# A nanobody against an archaeal PadR-like transcriptional regulator

Target, a PadR-like family transcriptional regulator from Archaea: MEEKLTKENLWLYILSILKERPAYPYEIGKLIEERFGWKPARVTAYMVMRSLRAKGYVRISVRRGEDTGKMRNYYEITESGIKLLEKGLQFLEKTLESLKGEHK

Starting nanobody, numbered sequentially along the chain: QVQLQESGGGLVQPGGSLRLSCAASGSSVSNYIMGWYRQDPGKGRELVALIKKDGSTGYAGSVKGRFTISRDNAKNTVYLEMSSLKPEDTAVYYCNAVDFGAFSLFQQFWGQGTQVTVSS

This is the structural model for those sequences.
Amino acid sequence: MEEKLTKENLWLYILSILKERPAYPYEIGKLIEERFGWKPARVTAYMVMRSLRAKGYVRISVRRGEDTGKMRNYYEITESGIKLLEKGLQFLEKTLESLKGEHK
Amino acid sequence: QVQLQESGGGLVQPGGSLRLSCAASGSSVSNYIMGWYRQDPGKGRELVALIKKDGSTGYAGSVKGRFTISRDNAKNTVYLEMSSLKPEDTAVYYCNAVDFGAFSLFQQFWGQGTQVTVSS
Repeated sequence: MEEKLTKENLWLYILSILKERPAYPYEIGKLIEERFGWKPARVTAYMVMRSLRAKGYVRISVRRGEDTGKMRNYYEITESGIKLLEKGLQFLEKTLESLKGEHK
Repeated sequence: QVQLQESGGGLVQPGGSLRLSCAASGSSVSNYIMGWYRQDPGKGRELVALIKKDGSTGYAGSVKGRFTISRDNAKNTVYLEMSSLKPEDTAVYYCNAVDFGAFSLFQQFWGQGTQVTVSS
């Protein structure tokens, strides 16, 4: 239950991954786990990604894989996605400073 | 769109008290993270206090024990009770509303500010 609350903002983790490099859909959960130490539920990751795409923060690119020759979809962050991530991270930084203080 | 209007600022002597109010209009802020920030001339805005929708709060170390944030969702209003005021609390105080969620992503609104001056 507490893990669910800390993971409510999956879009931050997805955009952070995609800011570093484009990624295939099947990689997102693994990349989050490797960097942040937990893995999102697949349904949740899919639904968040769909929202990010619909709002223009992530786009799909299709490229031919050099080793397979197959066309593959992968995700890329957009300029507006980078700006959204930056604003969200700024808010979290200030909030974390406050939350490390005492709560009532 | 959410519009925020602060009130309750003014001039007060050291050791005094003030209550700031932030009235929200346009839509309900009951699901938002509400906060008070302050800004000295020539500096960025500093978080003073925040309150989440579940009622949990956080405070800057410099104001703990002196300031209390609260919300009244029926009035769509957020308050900052300030006591034991010090000259270093002098600043413009801004109300802030943040919608931060899994699908709403990040949206932020600011009030126009209210001046608090603590001086003898």

All structures and all changes in binding described here were computed, and none was checked by experiment.

## CDR3 beside the target's Trp11

The first variant combined A102V and L105Y in CDR3, and predicted affinity increased. The binder's Leu105 had rested against target Trp11, Leu52, Tyr57 and Leu84. Tyrosine kept these partners, reached Ser51 and Lys55, and hydrogen-bonded to Ser51 and the backbone of Leu52. Binder residue 102 shifted its backbone hydrogen bond from target Glu8 to Asn9, while the binder's Phe103 traded a bond to Lys55 for packing against Ser51. The larger ring may have filled its site better, although neither edit could be credited alone. This variant became the incumbent.

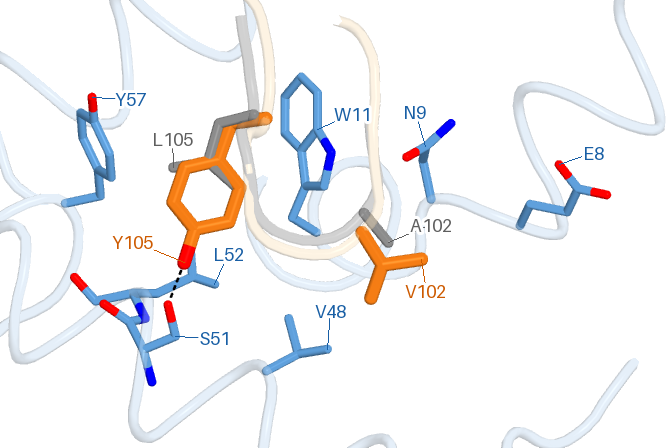
L105Y and A102V are shown with old side chains in gray, new ones in orange, and target residues including Glu8, Asn9, Trp11, Ser51 and Leu52 in blue. The close-ups each come from a single predicted structure, whose polar contacts are dashed; the description keeps to bonds found in a majority of the models.

With V102F and Y105A, the nanobody was predicted to bind far worse. No reliable bound arrangement emerged, so new contacts could not be read. Alanine removed the ring lying between target Trp11, Leu52 and Leu84, and phenylalanine added bulk beside Asn9. Either could have been responsible, and both were dropped.

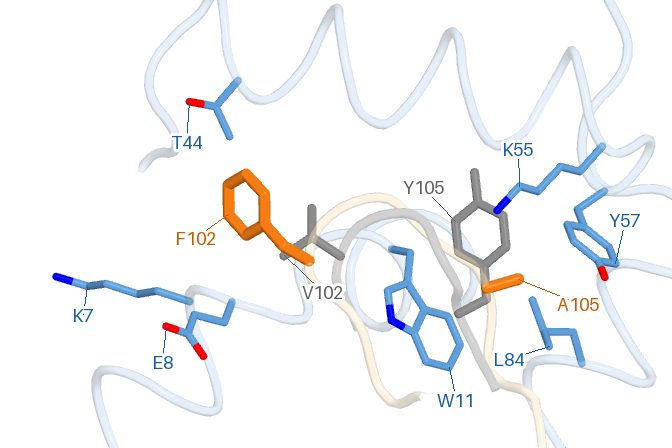
Y105A and V102F are shown near target Glu8, Trp11, Thr44, Lys55, Tyr57 and Leu84.

## The flank formed by CDR1 and CDR2

Y59V, in CDR2, left predicted affinity essentially unchanged. The binder's Tyr59 had only grazed target Leu99, and valine similarly brushed Ser98. Elsewhere, the binder's Tyr105 lost contact with Lys55. The tyrosine at 59 apparently contributed little, and the incumbent stayed.

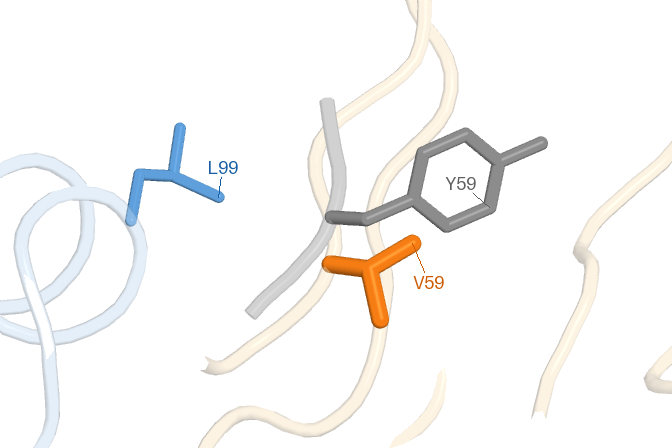
Y59V is shown beside target Leu99.

Pairing I33W with Y59V made the nanobody about as likely to bind as the incumbent, by the model. In CDR1, Ile33 had leaned on target Phe91, and tryptophan extended that contact to Leu5 and Leu92. Val59 skimmed target Ser98 and Leu99, and the binder's Tyr105 again left Lys55. Since Y59V alone had been neutral, the indole's wider hydrophobic footprint seemed to add little. Neither edit was kept.

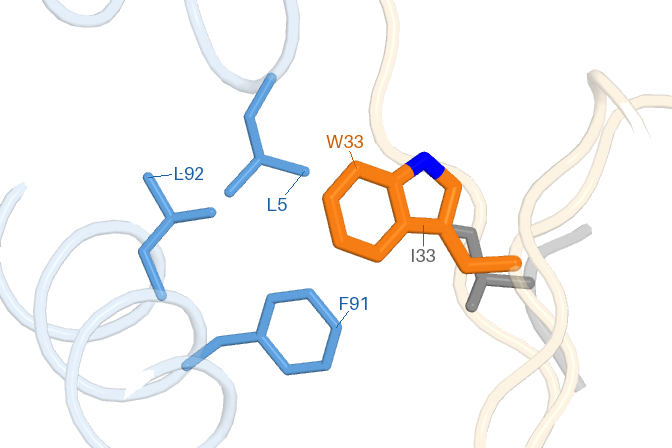
I33W is shown with target Leu5, Phe91 and Leu92.

## The aromatic sites and backbone of CDR3

The single edit Y105F was predicted to bind better. Phenylalanine retained the packing against target Trp11, Ser51, Leu52, Lys55, Tyr57 and Leu84, while giving up the hydroxyl's bonds to Ser51 and Leu52. The binder's Phe103 regained its backbone hydrogen bond to Lys55 and moved off Ser51. A hydroxyl must shed water to enter a largely nonpolar site, and here its bonds may not have repaid that cost. The variant became the incumbent, carrying Val102 and Phe105.

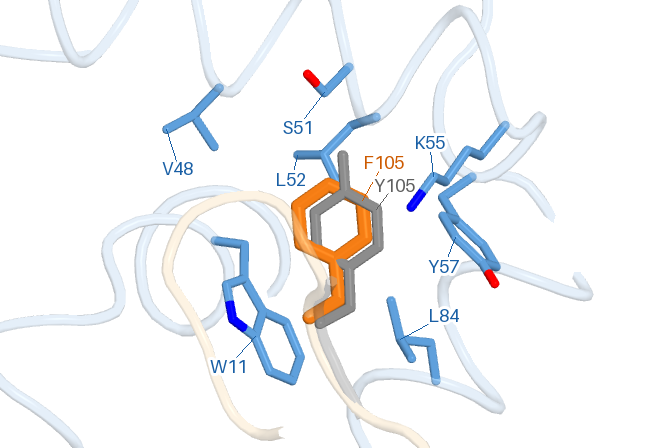
Y105F is shown among target Trp11, Val48, Ser51, Leu52, Lys55, Tyr57 and Leu84.

Predicted affinity fell sharply with S56D and G101V, and no dependable complex was obtained. The binder's Ser56, in CDR2, had made no persistent contact, whereas Gly101 had hydrogen-bonded through its backbone to target Trp11. Glycine permits close approaches and backbone angles that a branched valine resists. That made G101V the likelier cause, though the new charge at 56 could not be excluded. The pair was discarded.

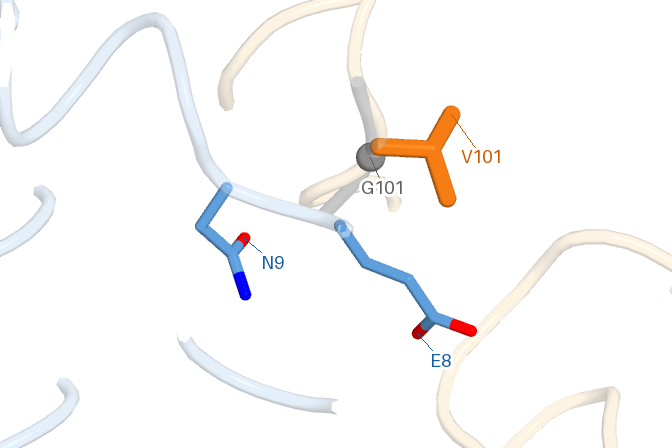
G101V is shown beside target Glu8 and Asn9.

Q108V alone made the nanobody much less likely to bind, by the model. Gln108, late in CDR3, had lain at the edge of target Phe91, and valine made no lasting contact. The binder's Val102 also lost its backbone bond to Asn9. These small changes did not explain so large an effect, although glutamine may have helped shape the loop. Gln108 was retained.

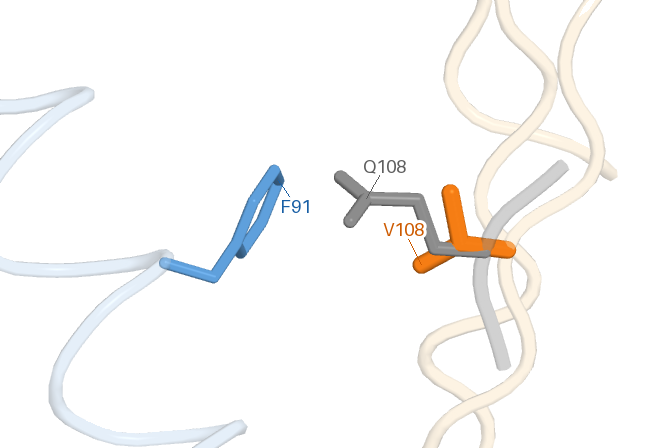
Q108V is shown near target Phe91.

A variant carrying L50F and F100Y was predicted to bind much worse, and the model could not place it with confidence. The binder's Phe100 had nestled among target Trp11, Leu12, Gly88, Phe91 and Leu92, while Leu50 in CDR2 had lightly touched Thr95 and Leu99. A hydroxyl might have fitted poorly in the nonpolar site around residue 100, or a ring at 50 might have crowded the target helix. The incumbent stood.

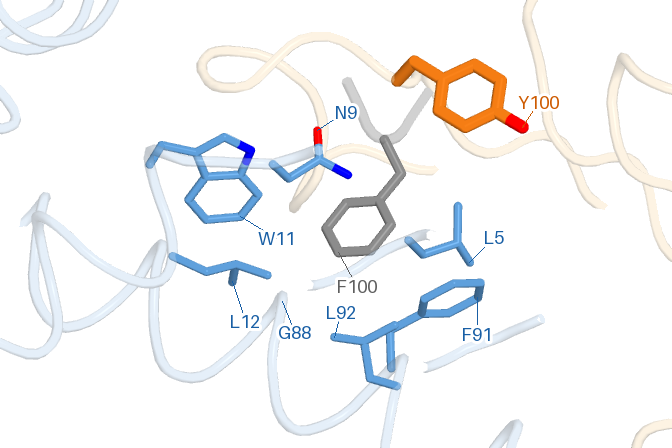
F100Y is shown with the variant laid onto the earlier design's pose, among target Leu5, Asn9, Trp11, Leu12, Gly88, Phe91 and Leu92.

K52R together with G101S brought a large decrease in predicted affinity. Neither lysine nor arginine at binder position 52 held a steady contact, and Ser101 preserved the backbone bond to target Trp11, so the contacts offered no explanation. As with valine, a side chain at 101 may have strained the loop, but the arginine's part was unresolved. Both edits were set aside.

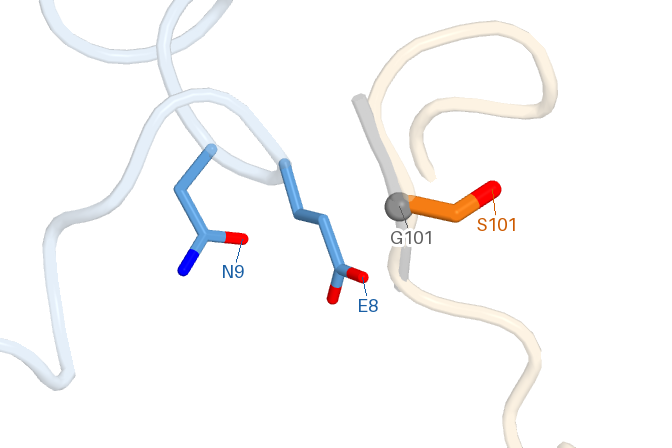
G101S is shown next to target Glu8 and Asn9.

For K52A with V102I, predicted affinity held about level. Alanine at binder position 52 touched target Met1, which lysine had not steadily reached. Ile102 kept the backbone bond to Asn9 and added packing against Glu8 and Val48, while the binder's Phe103 lost its bond to Lys55. Position 102 seemed to have room for a slightly larger aliphatic group, but the incumbent was not displaced.

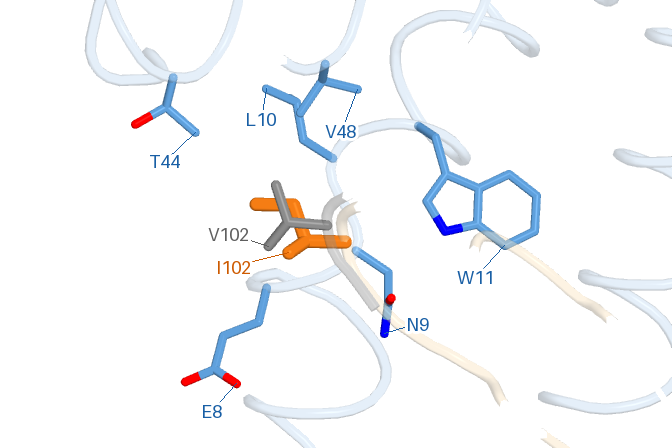
V102I is shown with target Glu8, Asn9, Leu10, Trp11, Thr44 and Val48.

The adjacent edits F100L and G101D left the nanobody far less likely to bind, by the model, with no trustworthy docking geometry. Leucine removed the flat ring that had lain against target Trp11 and Phe91. Aspartate placed a side chain and a negative charge where glycine had bonded to Trp11, close to the target's acidic Glu8. Poorer filling, loop strain and repulsion were all plausible, and neither edit was adopted.

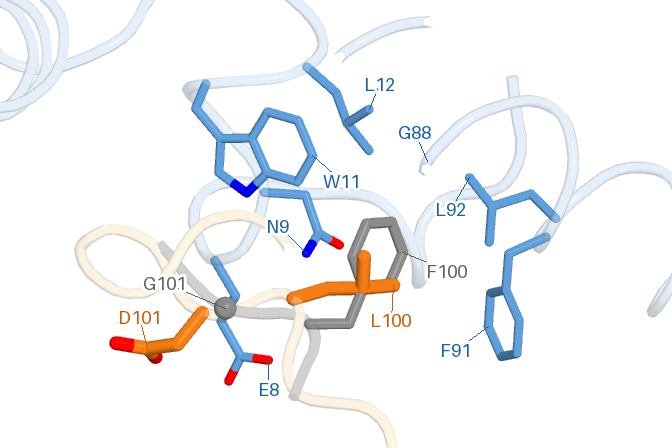
F100L and G101D are shown among target Glu8, Asn9, Trp11, Leu12, Gly88, Phe91 and Leu92.

## The outer edge of CDR2

T57M produced no appreciable change in predicted affinity. Neither threonine nor the longer methionine at this binder position engaged the target consistently. The added hydrophobic surface presumably had nothing to rest against, and Thr57 remained.

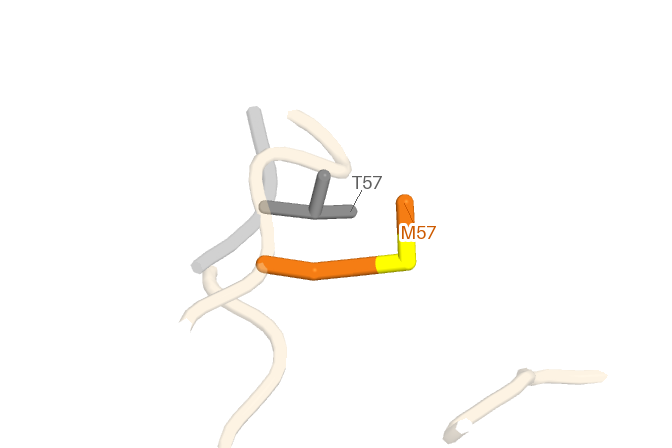
T57M is shown with no target residue close enough to be drawn.

The neighboring edit S56T was predicted to bind about as well as the incumbent. It added a methyl group and kept the hydroxyl, but binder residue 56 lacked a stable partner on the target in either form. Ser56 stayed.

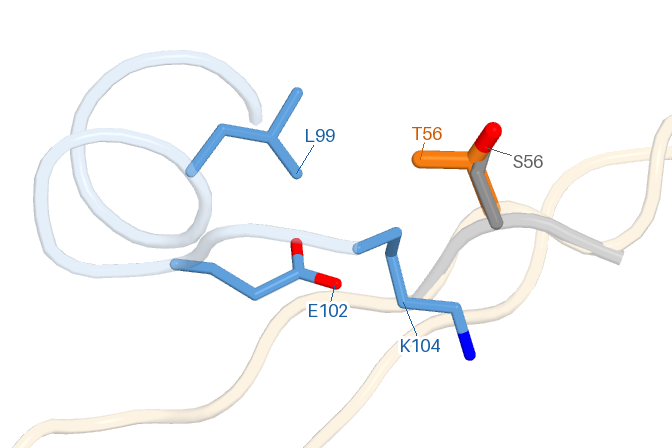
S56T is shown with the old binder laid onto the new pose, near target Leu99, Glu102 and Lys104.

## Hydrophobic surfaces facing CDR3 and CDR2

Predicted affinity decreased steeply when F100N was combined with F105L, and the binding mode became uncertain. Both binder rings had packed against target Trp11, with Phe100 also meeting Leu12 and Phe91, and Phe105 meeting Leu52 and Tyr57. Leucine at 105 had been compatible with a bound complex in the starting design, so suspicion fell mainly on the polar asparagine in a nonpolar site. The edits were not separated, and both were rejected.

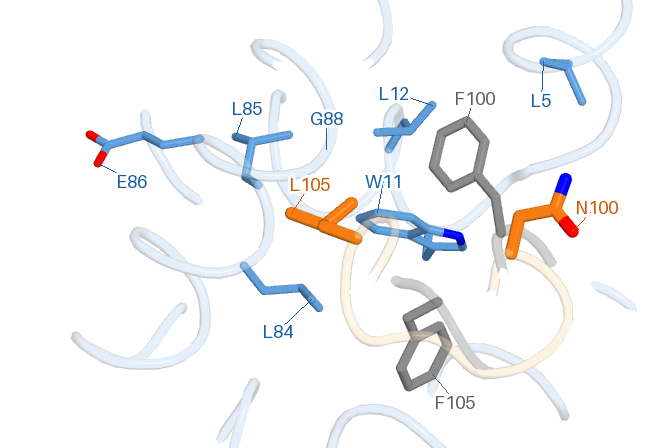
F105L and F100N are shown with the variant laid onto the earlier design's pose, near target Leu5, Trp11, Leu12, Leu84 and Gly88.

With K52M and Y59W in CDR2, the nanobody was more likely to bind, by the model. Lys52 had found no regular partner, but methionine settled against target Met1, Leu5, Thr95 and Leu99. Tyr59 had just brushed target Ser98 and Leu99, whereas Trp59 packed against Glu102 and formed a main-chain hydrogen bond with Ser98. The binder's Phe100 lost contact with Leu92.

Methionine is long like lysine but uncharged, so it plausibly suited a nonpolar patch that alanine could scarcely cover. The broad indole may have helped seat the loop against the helix. The gain belonged to the pair, and both edits entered the new incumbent.

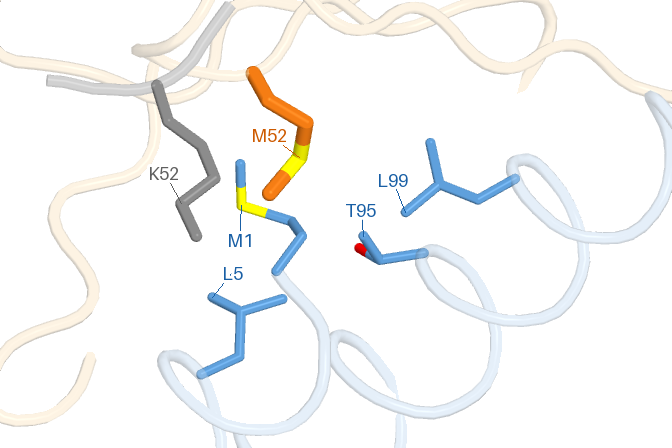
K52M is shown against target Met1, Leu5, Thr95 and Leu99.

The variant with T57S and F106G was predicted to bind far worse and yielded no convincing complex. The binder's Thr57 had by then made marginal contact with target Leu99, while Phe106 had lain against Trp11, Lys87, Gly88 and Phe91. Glycine removed that whole ring and probably loosened CDR3, a likelier cause than the loss of a peripheral methyl group. Neither edit was carried forward.

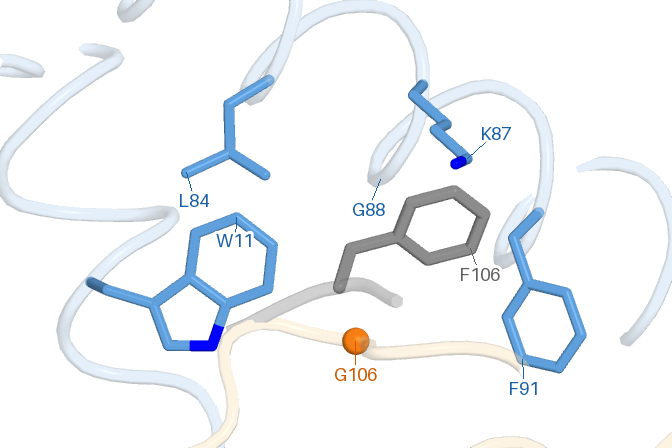
F106G is shown with target Trp11, Leu84, Lys87, Gly88 and Phe91.

## The rim near the target's Met1

D54E left the nanobody about equally likely to bind, by the model. Aspartate and glutamate at this CDR2 position both just reached target Met1. Lengthening the acidic side chain found no new partner, and Asp54 was kept.

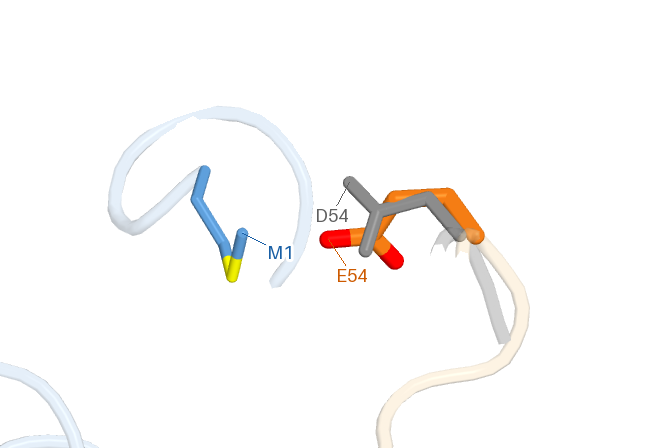
D54E is shown beside target Met1.

When N31D accompanied D54E, predicted affinity was again much the same. Binder residue 31, in CDR1, had no sustained contact as asparagine or aspartate, and Glu54 still only grazed target Met1. The extra charge probably remained in solvent, and the incumbent was unchanged.

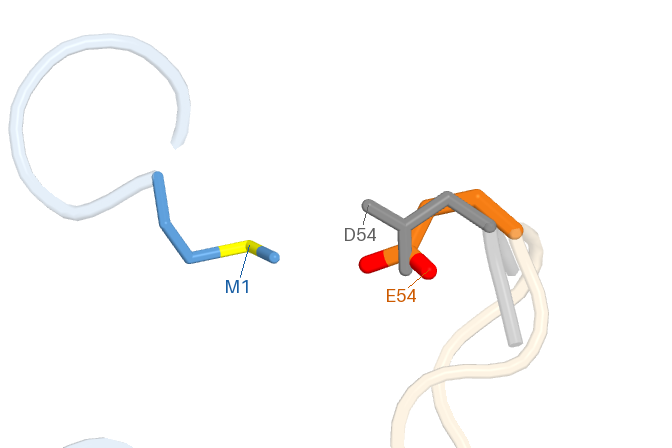
D54E is shown with target Met1.

## The assembled interface

The best design carried K52M, Y59W, A102V and L105F. It was predicted to bind far better than the starting nanobody, with moderate confidence in the modelled interface.

Its sequence: QVQLQESGGGLVQPGGSLRLSCAASGSSVSNYIMGWYRQDPGKGRELVALIMKDGSTGWAGSVKGRFTISRDNAKNTVYLEMSSLKPEDTAVYYCNAVDFGVFSFFQQFWGQGTQVTVSS

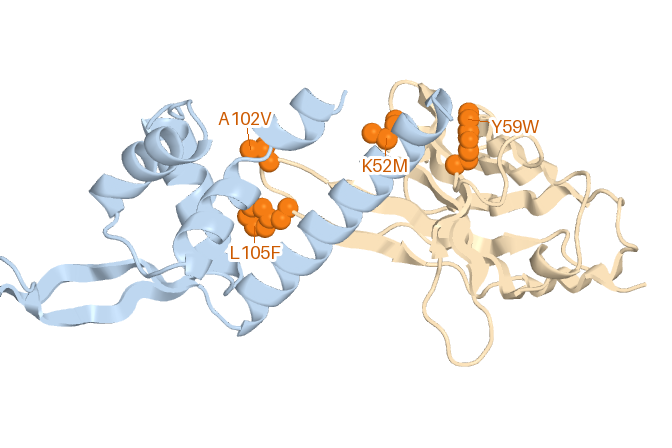
The whole final complex is shown with the target in pale blue, the binder in pale orange, and side chains that differ from the start as orange spheres.

The predictions favored a binder that surrounded target Trp11 with aromatic rings. Phe100 and Phe106 also lay against target Gly88 and Phe91, while Phe105 filled the site lined by Leu52, Tyr57 and Leu84, where a plain ring was preferred to tyrosine. Within the same loop, Gly101 and Val102 supplied backbone bonds around target Asn9 and Trp11, and Phe103 covered Met47 and Val48. Position 102 accommodated valine or isoleucine.

In CDR2, the favored combination was a flexible nonpolar side chain at 52, facing target Met1, Leu5 and Leu99, with tryptophan at 59 beside Ser98 and Glu102. The conservative edits at binder positions 54 and 56, and the changes N31D and T57M, offered little.

The predictions argued against replacing the binder's Gln108 with valine. They also disfavored every variant that altered Phe100, gave Gly101 a side chain, or removed the ring at 105 or 106, although each of those changes came with a second edit.